# Side-chain choices for a minibinder against HxlR

A protein surface that mixes charged and nonpolar side chains is awkward to bind. Covering the nonpolar groups also strips water from the neighboring charges, which then need suitable partners. This site on the bacterial HTH-type transcriptional activator HxlR posed that problem, with arginines, lysines and a glutamate interspersed among hydrophobic residues.

None of these binders was made or assayed, so all structures and outcomes are computed predictions.

Target sequence: MAKGKGPYVCGLDAAVDVVGGKWKPMILWALYAGGTLRFGELRRHVPGVSEKMLIQQLREMETDGIVHREVYREVPPKVEYSLTDLGQSLNRALEPLGLWGDANMERLVANQEAKAAAAVARGA

Starting binder, a helical miniprotein of 82 residues: SLLSSEQRMNLKSALLDNVEEDGDEEELEILLDDLILIHADDGADYEDVREIAREYREQARKYRAGEISKEEFKAWIRERLR

Each variant was built on and compared with the working design, meaning the best one up to that point. Substitutions always refer to the binder.

## 1. G23D

Gly23, in the loop between the binder's first two helices, had no consistent contact with the target. Replacing it with aspartate was computed to be favorable, and G23D entered the working design.

Asp23 formed a salt bridge with target Lys52, which already paired with binder Glu21. A second carboxylate near that lysine probably explained the gain. Elsewhere, binder Asn10 picked up a contact with target Glu51, while binder Leu35 lost one.

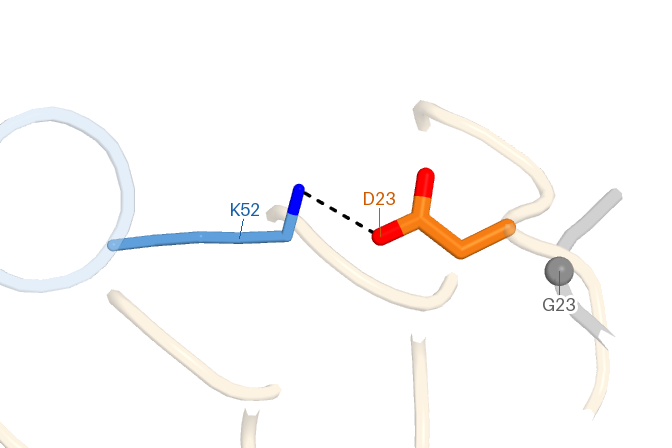
G23D beside target Lys52, with the old residue in gray, the new one in orange and the target in blue. In every panel, a dashed line is a polar contact in that particular model; only those that persist from model to model count as bonds in the text.

## 2. I30M and I38T

Both substitutions fell in helix 2, where Ile30 lay against target Arg59 and Ile38 against target Phe39, Glu51 and Ile55. The variant was inferior by the score.

Met30 kept the Arg59 contact and added a backbone hydrogen bond to it, whereas Thr38 retained only Phe39. Lost packing around the smaller, more polar threonine was a plausible cause, although this variant could not separate the two changes.

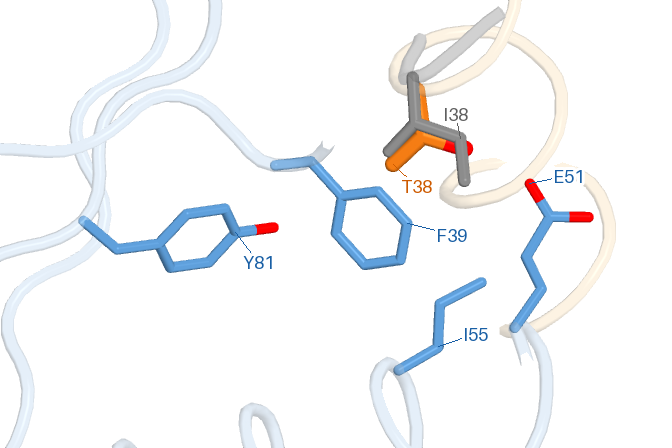
I38T with target Phe39, Glu51, Ile55 and Tyr81.

## 3. D34K and A40I

In helix 2, Asp34 formed salt bridges with target Arg59 and Arg69 and touched target Ile55, while Ala40 rested on target Pro77. The predicted effect of substituting lysine and isoleucine was strongly negative.

The binder could no longer be placed reliably on the target. A positive charge facing two arginines was the likely problem, but extra bulk at position 40 may have contributed.

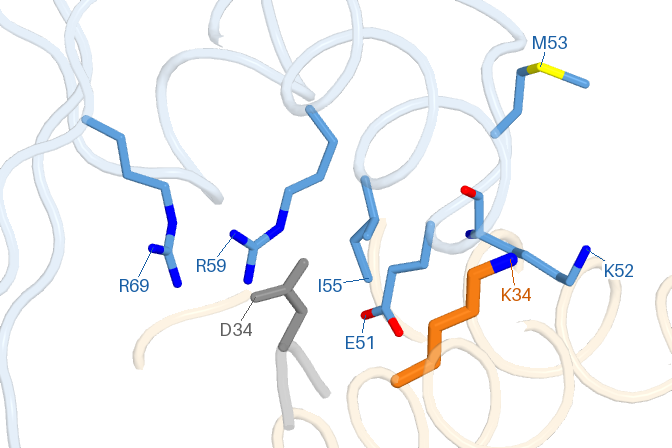
D34K, overlaid on the earlier design's pose, with target residues including Ile55, Arg59 and Arg69.

## 4. D17E and N18A

These neighbors in helix 1 had only marginal contacts, Asp17 with target Ser50 and Lys52, and Asn18 with the same lysine. With glutamate and alanine in their places, the variant was superior by the score, and both were carried forward.

Glu17 hydrogen-bonded to Ser50, and both new residues packed against Lys52. Glutamate's extra methylene may have supplied the necessary reach, and alanine may have offered a compact seat for the lysine's hydrocarbon stem. The credit belonged to the pair.

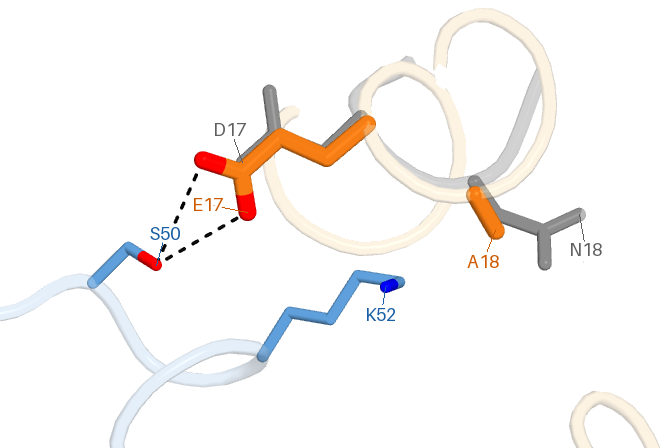
D17E and N18A next to target Ser50 and Lys52.

## 5. E21W

Tryptophan replaced Glu21 of helix 1, a salt-bridge partner of target Lys52. This was computed to be unfavorable.

Trp21 spread across target Lys52, Met53 and Gln56. It touched more residues than glutamate had, but the added surface apparently did not repay the loss of the charge pair.

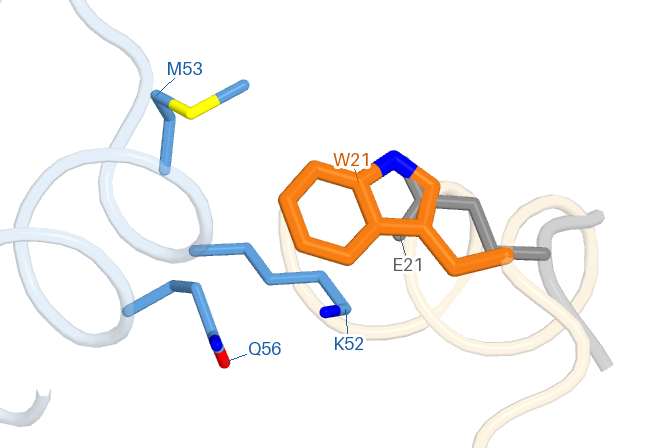
E21W with target Lys52, Met53 and Gln56.

## 6. E21F

The same glutamate, still paired with target Lys52 in the working design, was changed to phenylalanine. The predicted effect was negative, so Glu21 stayed.

Phe21 leaned on the lysine without being able to form a salt bridge. Two different aromatic rings had now fallen short, suggesting that the value of this position lay in its charge.

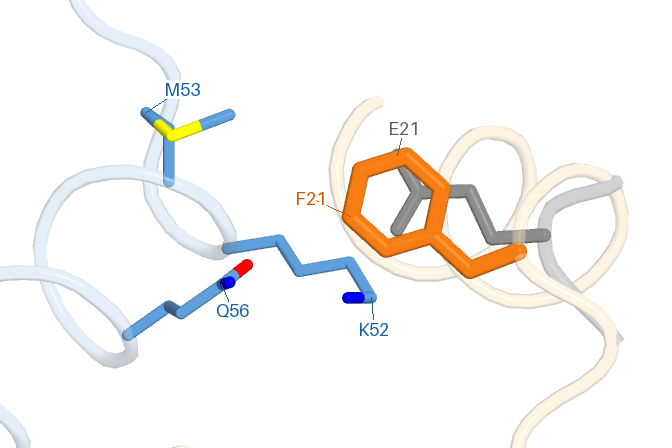
E21F near target Lys52, Met53 and Gln56.

## 7. L35F

Leu35 in helix 2 sat against target Ile55. The variant with phenylalanine there was far inferior by the score.

Phe35 contacted target Glu51 instead of Ile55. Binder Ala14 also came against Glu51, while binder Asn10 lost both its Glu51 contact and its hydrogen bond to target Arg43. The larger, stiffer ring seemed to disturb how helix 1 met the target.

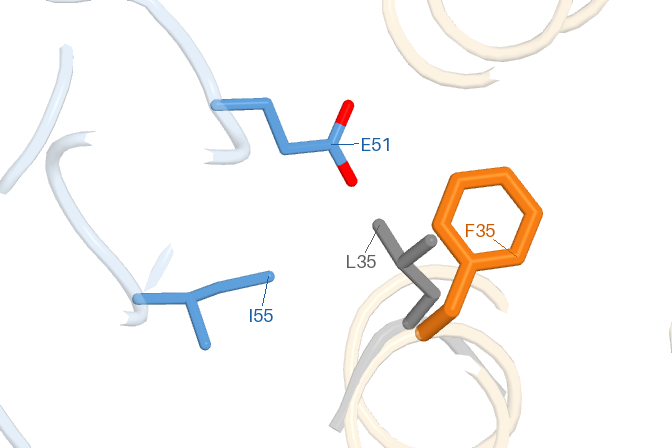
L35F with target Glu51 and Ile55.

## 8. A14E

Ala14 in helix 1 only grazed target Glu51 and Lys52. Glutamate at this position was computed to be highly unfavorable.

No dependable binding geometry emerged. A longer, acidic side chain might have crowded the interface or repelled Glu51, so alanine's light contact did not necessarily mean there was spare room.

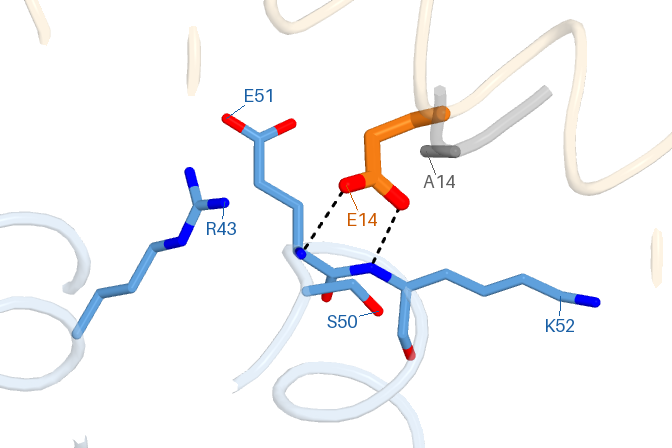
A14E among target Arg43, Ser50, Glu51 and Lys52.

## 9. D34I

Isoleucine took the place of Asp34, which touched target Ile55 and bridged target Arg59 and Arg69. The substitution had a large negative predicted effect.

The modelled complex became too uncertain for its contacts to be read. Although isoleucine could in principle suit Ile55, it offered nothing to the two arginines. Removing the carboxylate thus appeared very costly even without reversing the charge.

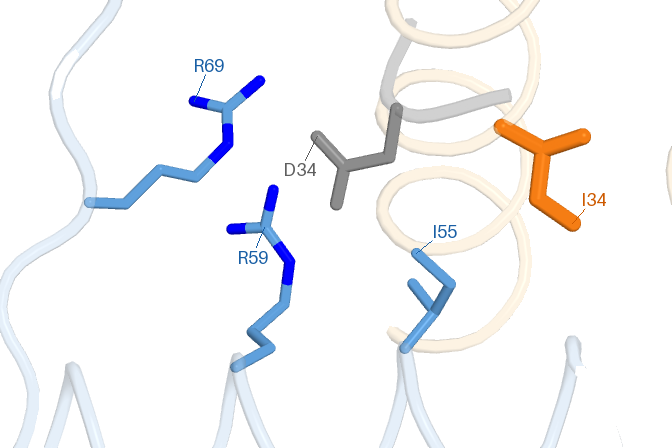
D34I with target Ile55, Arg59 and Arg69.

## 10. D41Q

Asp41, toward the end of helix 2, packed and formed a salt bridge with target Arg38, and hydrogen-bonded to the backbone of target Val79. Changing it to glutamine was computed to be roughly neutral, and the aspartate was retained.

Gln41 preserved the hydrogen bond and exchanged Arg38 for packing on target Lys78 and Val79, while binder Ile38 lost touch with target Ile55. The gains and losses may simply have cancelled.

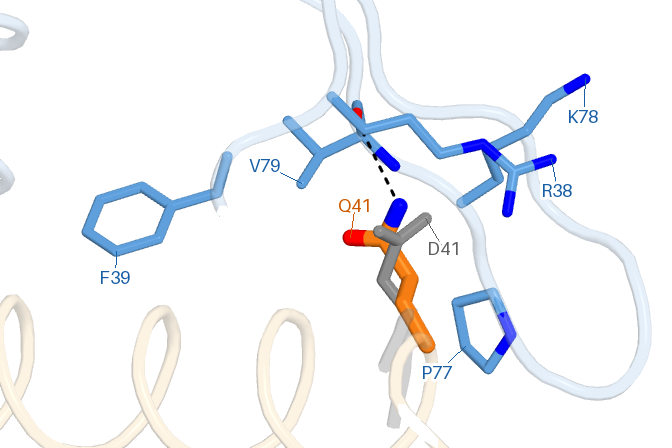
D41Q with target Arg38, Phe39, Pro77, Lys78 and Val79.

## 11. I30E

By this stage Ile30 in helix 2 only brushed target Arg59. A glutamate there left the variant about level by the score and was not adopted.

Glu30 was just as loosely associated with the arginine and formed no salt bridge. Proximity to an opposite charge seemed insufficient, perhaps because the side chain remained largely in water.

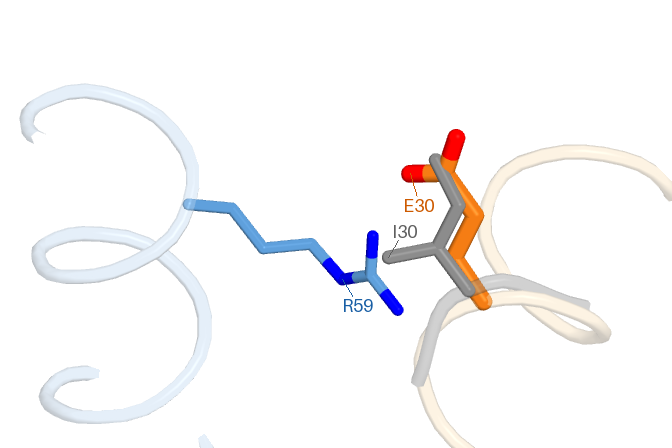
I30E beside target Arg59.

## 12. Y46E

Tyr46, in helix 3, packed against target Pro77 and was replaced by glutamate. The predicted effect was positive, and Y46E joined the working design.

Glu46 scarcely reached the proline, and binder Asp41 lost its packing on target Arg38 while keeping the salt bridge. These contacts did not explain the improvement. One possibility was longer-range attraction between the added negative charge and this basic site.

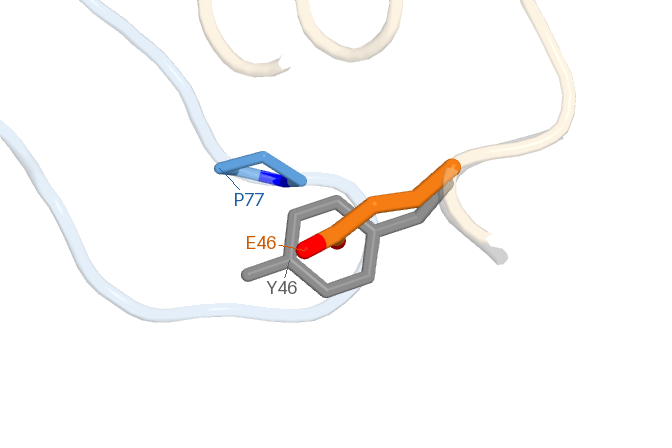
Y46E next to target Pro77.

## 13. I38E

This variant put glutamate at Ile38, the helix 2 residue nestled against target Phe39, Glu51 and Ile55. It was inferior by the score.

Glu38 packed on target Phe39, Val79 and Tyr81, hydrogen-bonded to that tyrosine and formed a salt bridge with target Arg69. However, it gave up Glu51 and Ile55. The cost of dehydrating a carboxylate in a partly nonpolar spot probably outweighed the new polar interactions.

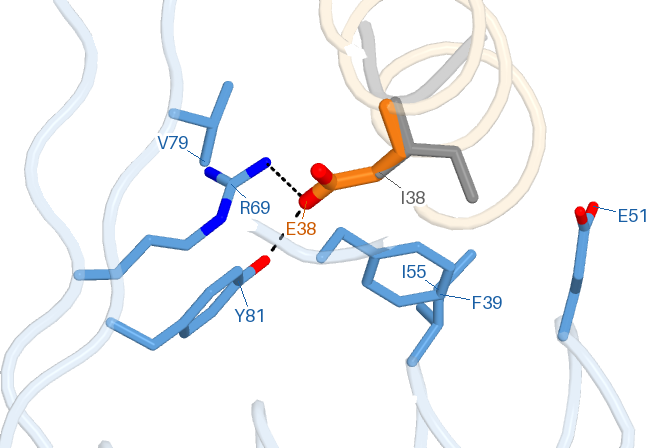
I38E among target Phe39, Glu51, Ile55, Arg69, Val79 and Tyr81.

## 14. I38T

Threonine now replaced Ile38 on its own, again at the contact with target Phe39, Glu51 and Ile55. The change was computed to be unfavorable.

Thr38 held only Phe39, although binder Asp41 regained its packing on target Arg38. This supported the suspicion raised by variant 2. Together with the glutamate result, it suggested that position 38 needed hydrophobic bulk extending to Ile55.

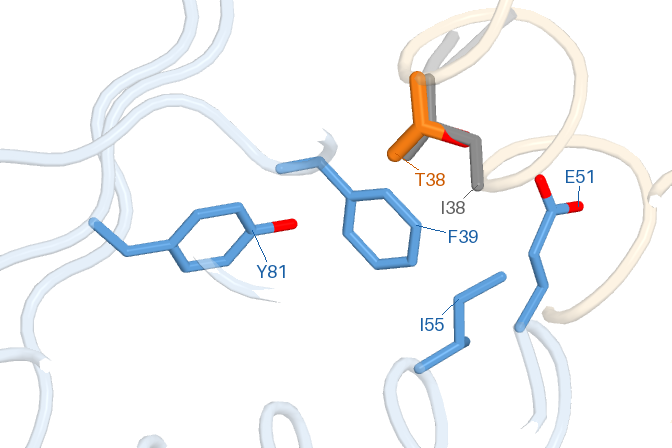
I38T shown with target Phe39, Glu51, Ile55 and Tyr81.

## 15. D34Y

Asp34, lying on target Ile55 and paired with target Arg59 and Arg69, was exchanged for tyrosine. By the score, the result was markedly inferior.

The prediction gave no trustworthy arrangement of the two proteins. Aromatic rings can stack with arginine, but a bulky neutral ring was apparently no substitute for a compact anion here. All three variants lacking Asp34 had behaved alike.

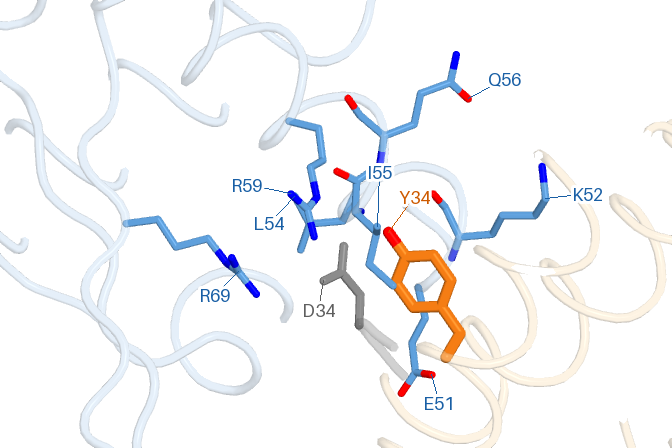
D34Y, superimposed on the earlier design's pose, with target residues including Ile55, Arg59 and Arg69.

## 16. A18Q and D41Q

Glutamine replaced both Ala18, which touched target Lys52, and Asp41, which made polar contacts with target Arg38 and the Val79 backbone. The combined predicted effect was strongly negative.

The binder's placement was left unresolved. Because D41Q alone had been about neutral in an earlier working design, suspicion fell on A18Q, which may have crowded the lysine. That substitution was not examined separately, so a joint effect remained possible.

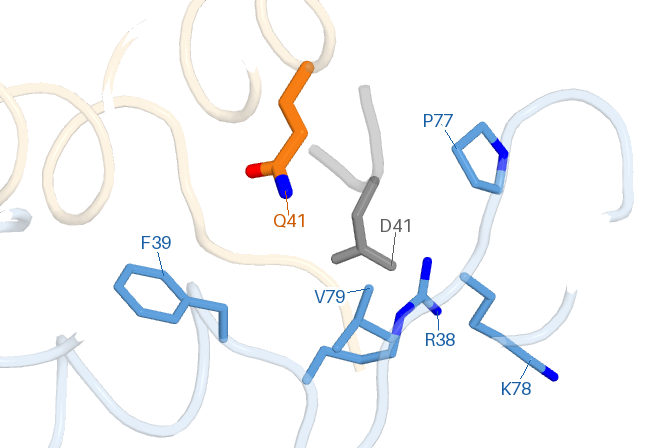
D41Q, laid over the earlier design's pose, with target Arg38, Phe39, Pro77, Lys78 and Val79.

## 17. L35F

Phenylalanine again replaced Leu35 at its contact with target Ile55, this time in a binder carrying Glu46. The substitution was computed to be unfavorable.

Phe35 left Ile55 and only skimmed target Glu51. Binder Asn10 lost its contacts with target Arg43 and Glu51, and packing on target Lys52 shifted from binder Glu17 to binder Glu21. The penalty was smaller than in variant 7, but both cases pointed to a ring that unsettled helix 1.

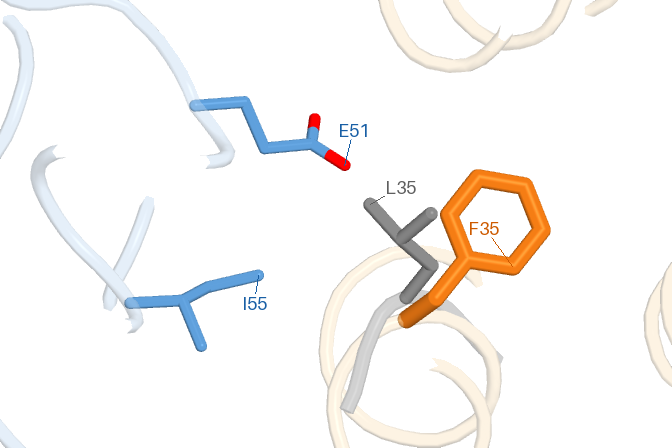
L35F near target Glu51 and Ile55.

## 18. L31E

Leu31 in helix 2 lay along target Lys52. Changing it to glutamate gave a variant that was inferior by the score.

Glu31 formed a salt bridge with the lysine, and contact with target Glu51 passed from binder Asn10 to binder Leu35. With binder Glu21 and Asp23 already engaging Lys52, another acid probably added little attraction while crowding like charges and removing nonpolar support.

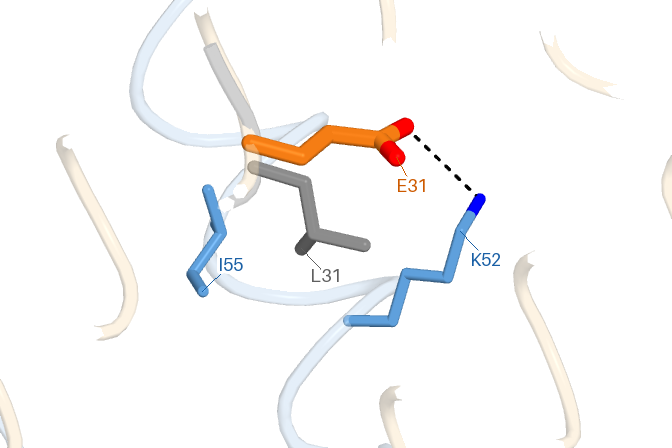
L31E with target Lys52 and Ile55.

## 19. E46W

Glu46 in helix 3, hardly in contact with target Pro77, was changed to tryptophan. The predicted effect was negative, and glutamate remained.

Trp46 restored packing on the proline. Both tyrosine and tryptophan had made that contact and ranked below glutamate, suggesting that charge or polarity mattered more here than covering Pro77.

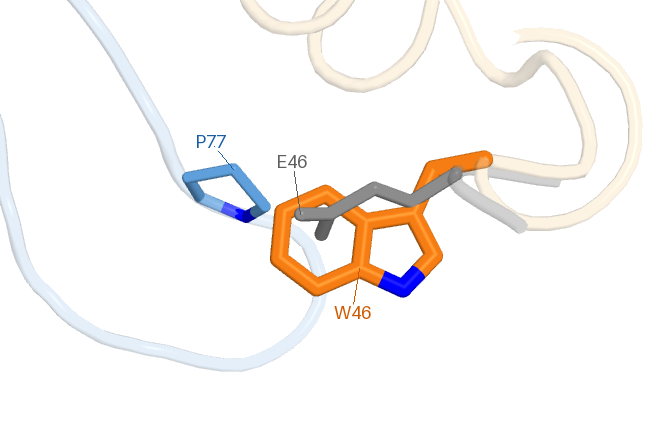
E46W beside target Pro77.

## What this target wants from a binder

The best design overall was variant 12, carrying G23D, D17E, N18A and Y46E. It was far superior to the start by the score, and its interface was predicted with confidence.

Final sequence: SLLSSEQRMNLKSALLEAVEEDDDEEELEILLDDLILIHADDGADEEDVREIAREYREQARKYRAGEISKEEFKAWIRERLR

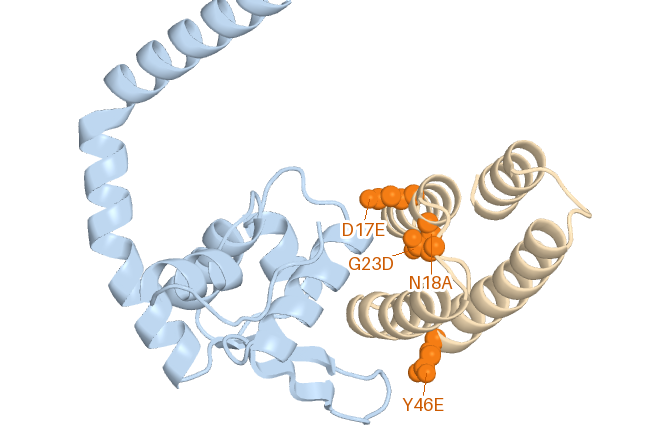
The final complex, with the target in pale blue, the binder in pale orange and the side chains that differ from the start as orange spheres.

On binder helix 2, the predictions favored aspartate at position 34, facing target Arg59 and Arg69, flanked by aliphatic side chains. Binder Leu31 supported target Lys52, while binder Leu35 and Ile38 covered target Ile55, with Ile38 also reaching target Phe39. Position 41 accepted aspartate or glutamine, both of which hydrogen-bonded to the target backbone, and position 30 tolerated glutamate. Binder Asn10, Leu37, His39 and Ala40 also made contacts but were never varied individually.

Around target Lys52, the predictions favored acids at binder positions 21 and 23, along with the combination of Glu17 and Ala18. They also preferred alanine to glutamate at position 14, and glutamate to an aromatic ring at 46.

The changes to avoid, on this computed evidence, were removing Asp34, placing aromatics at 21 or 35, and making 31 or 38 polar. Extra contacts or a new salt bridge were not enough when they displaced chemistry that already suited the site.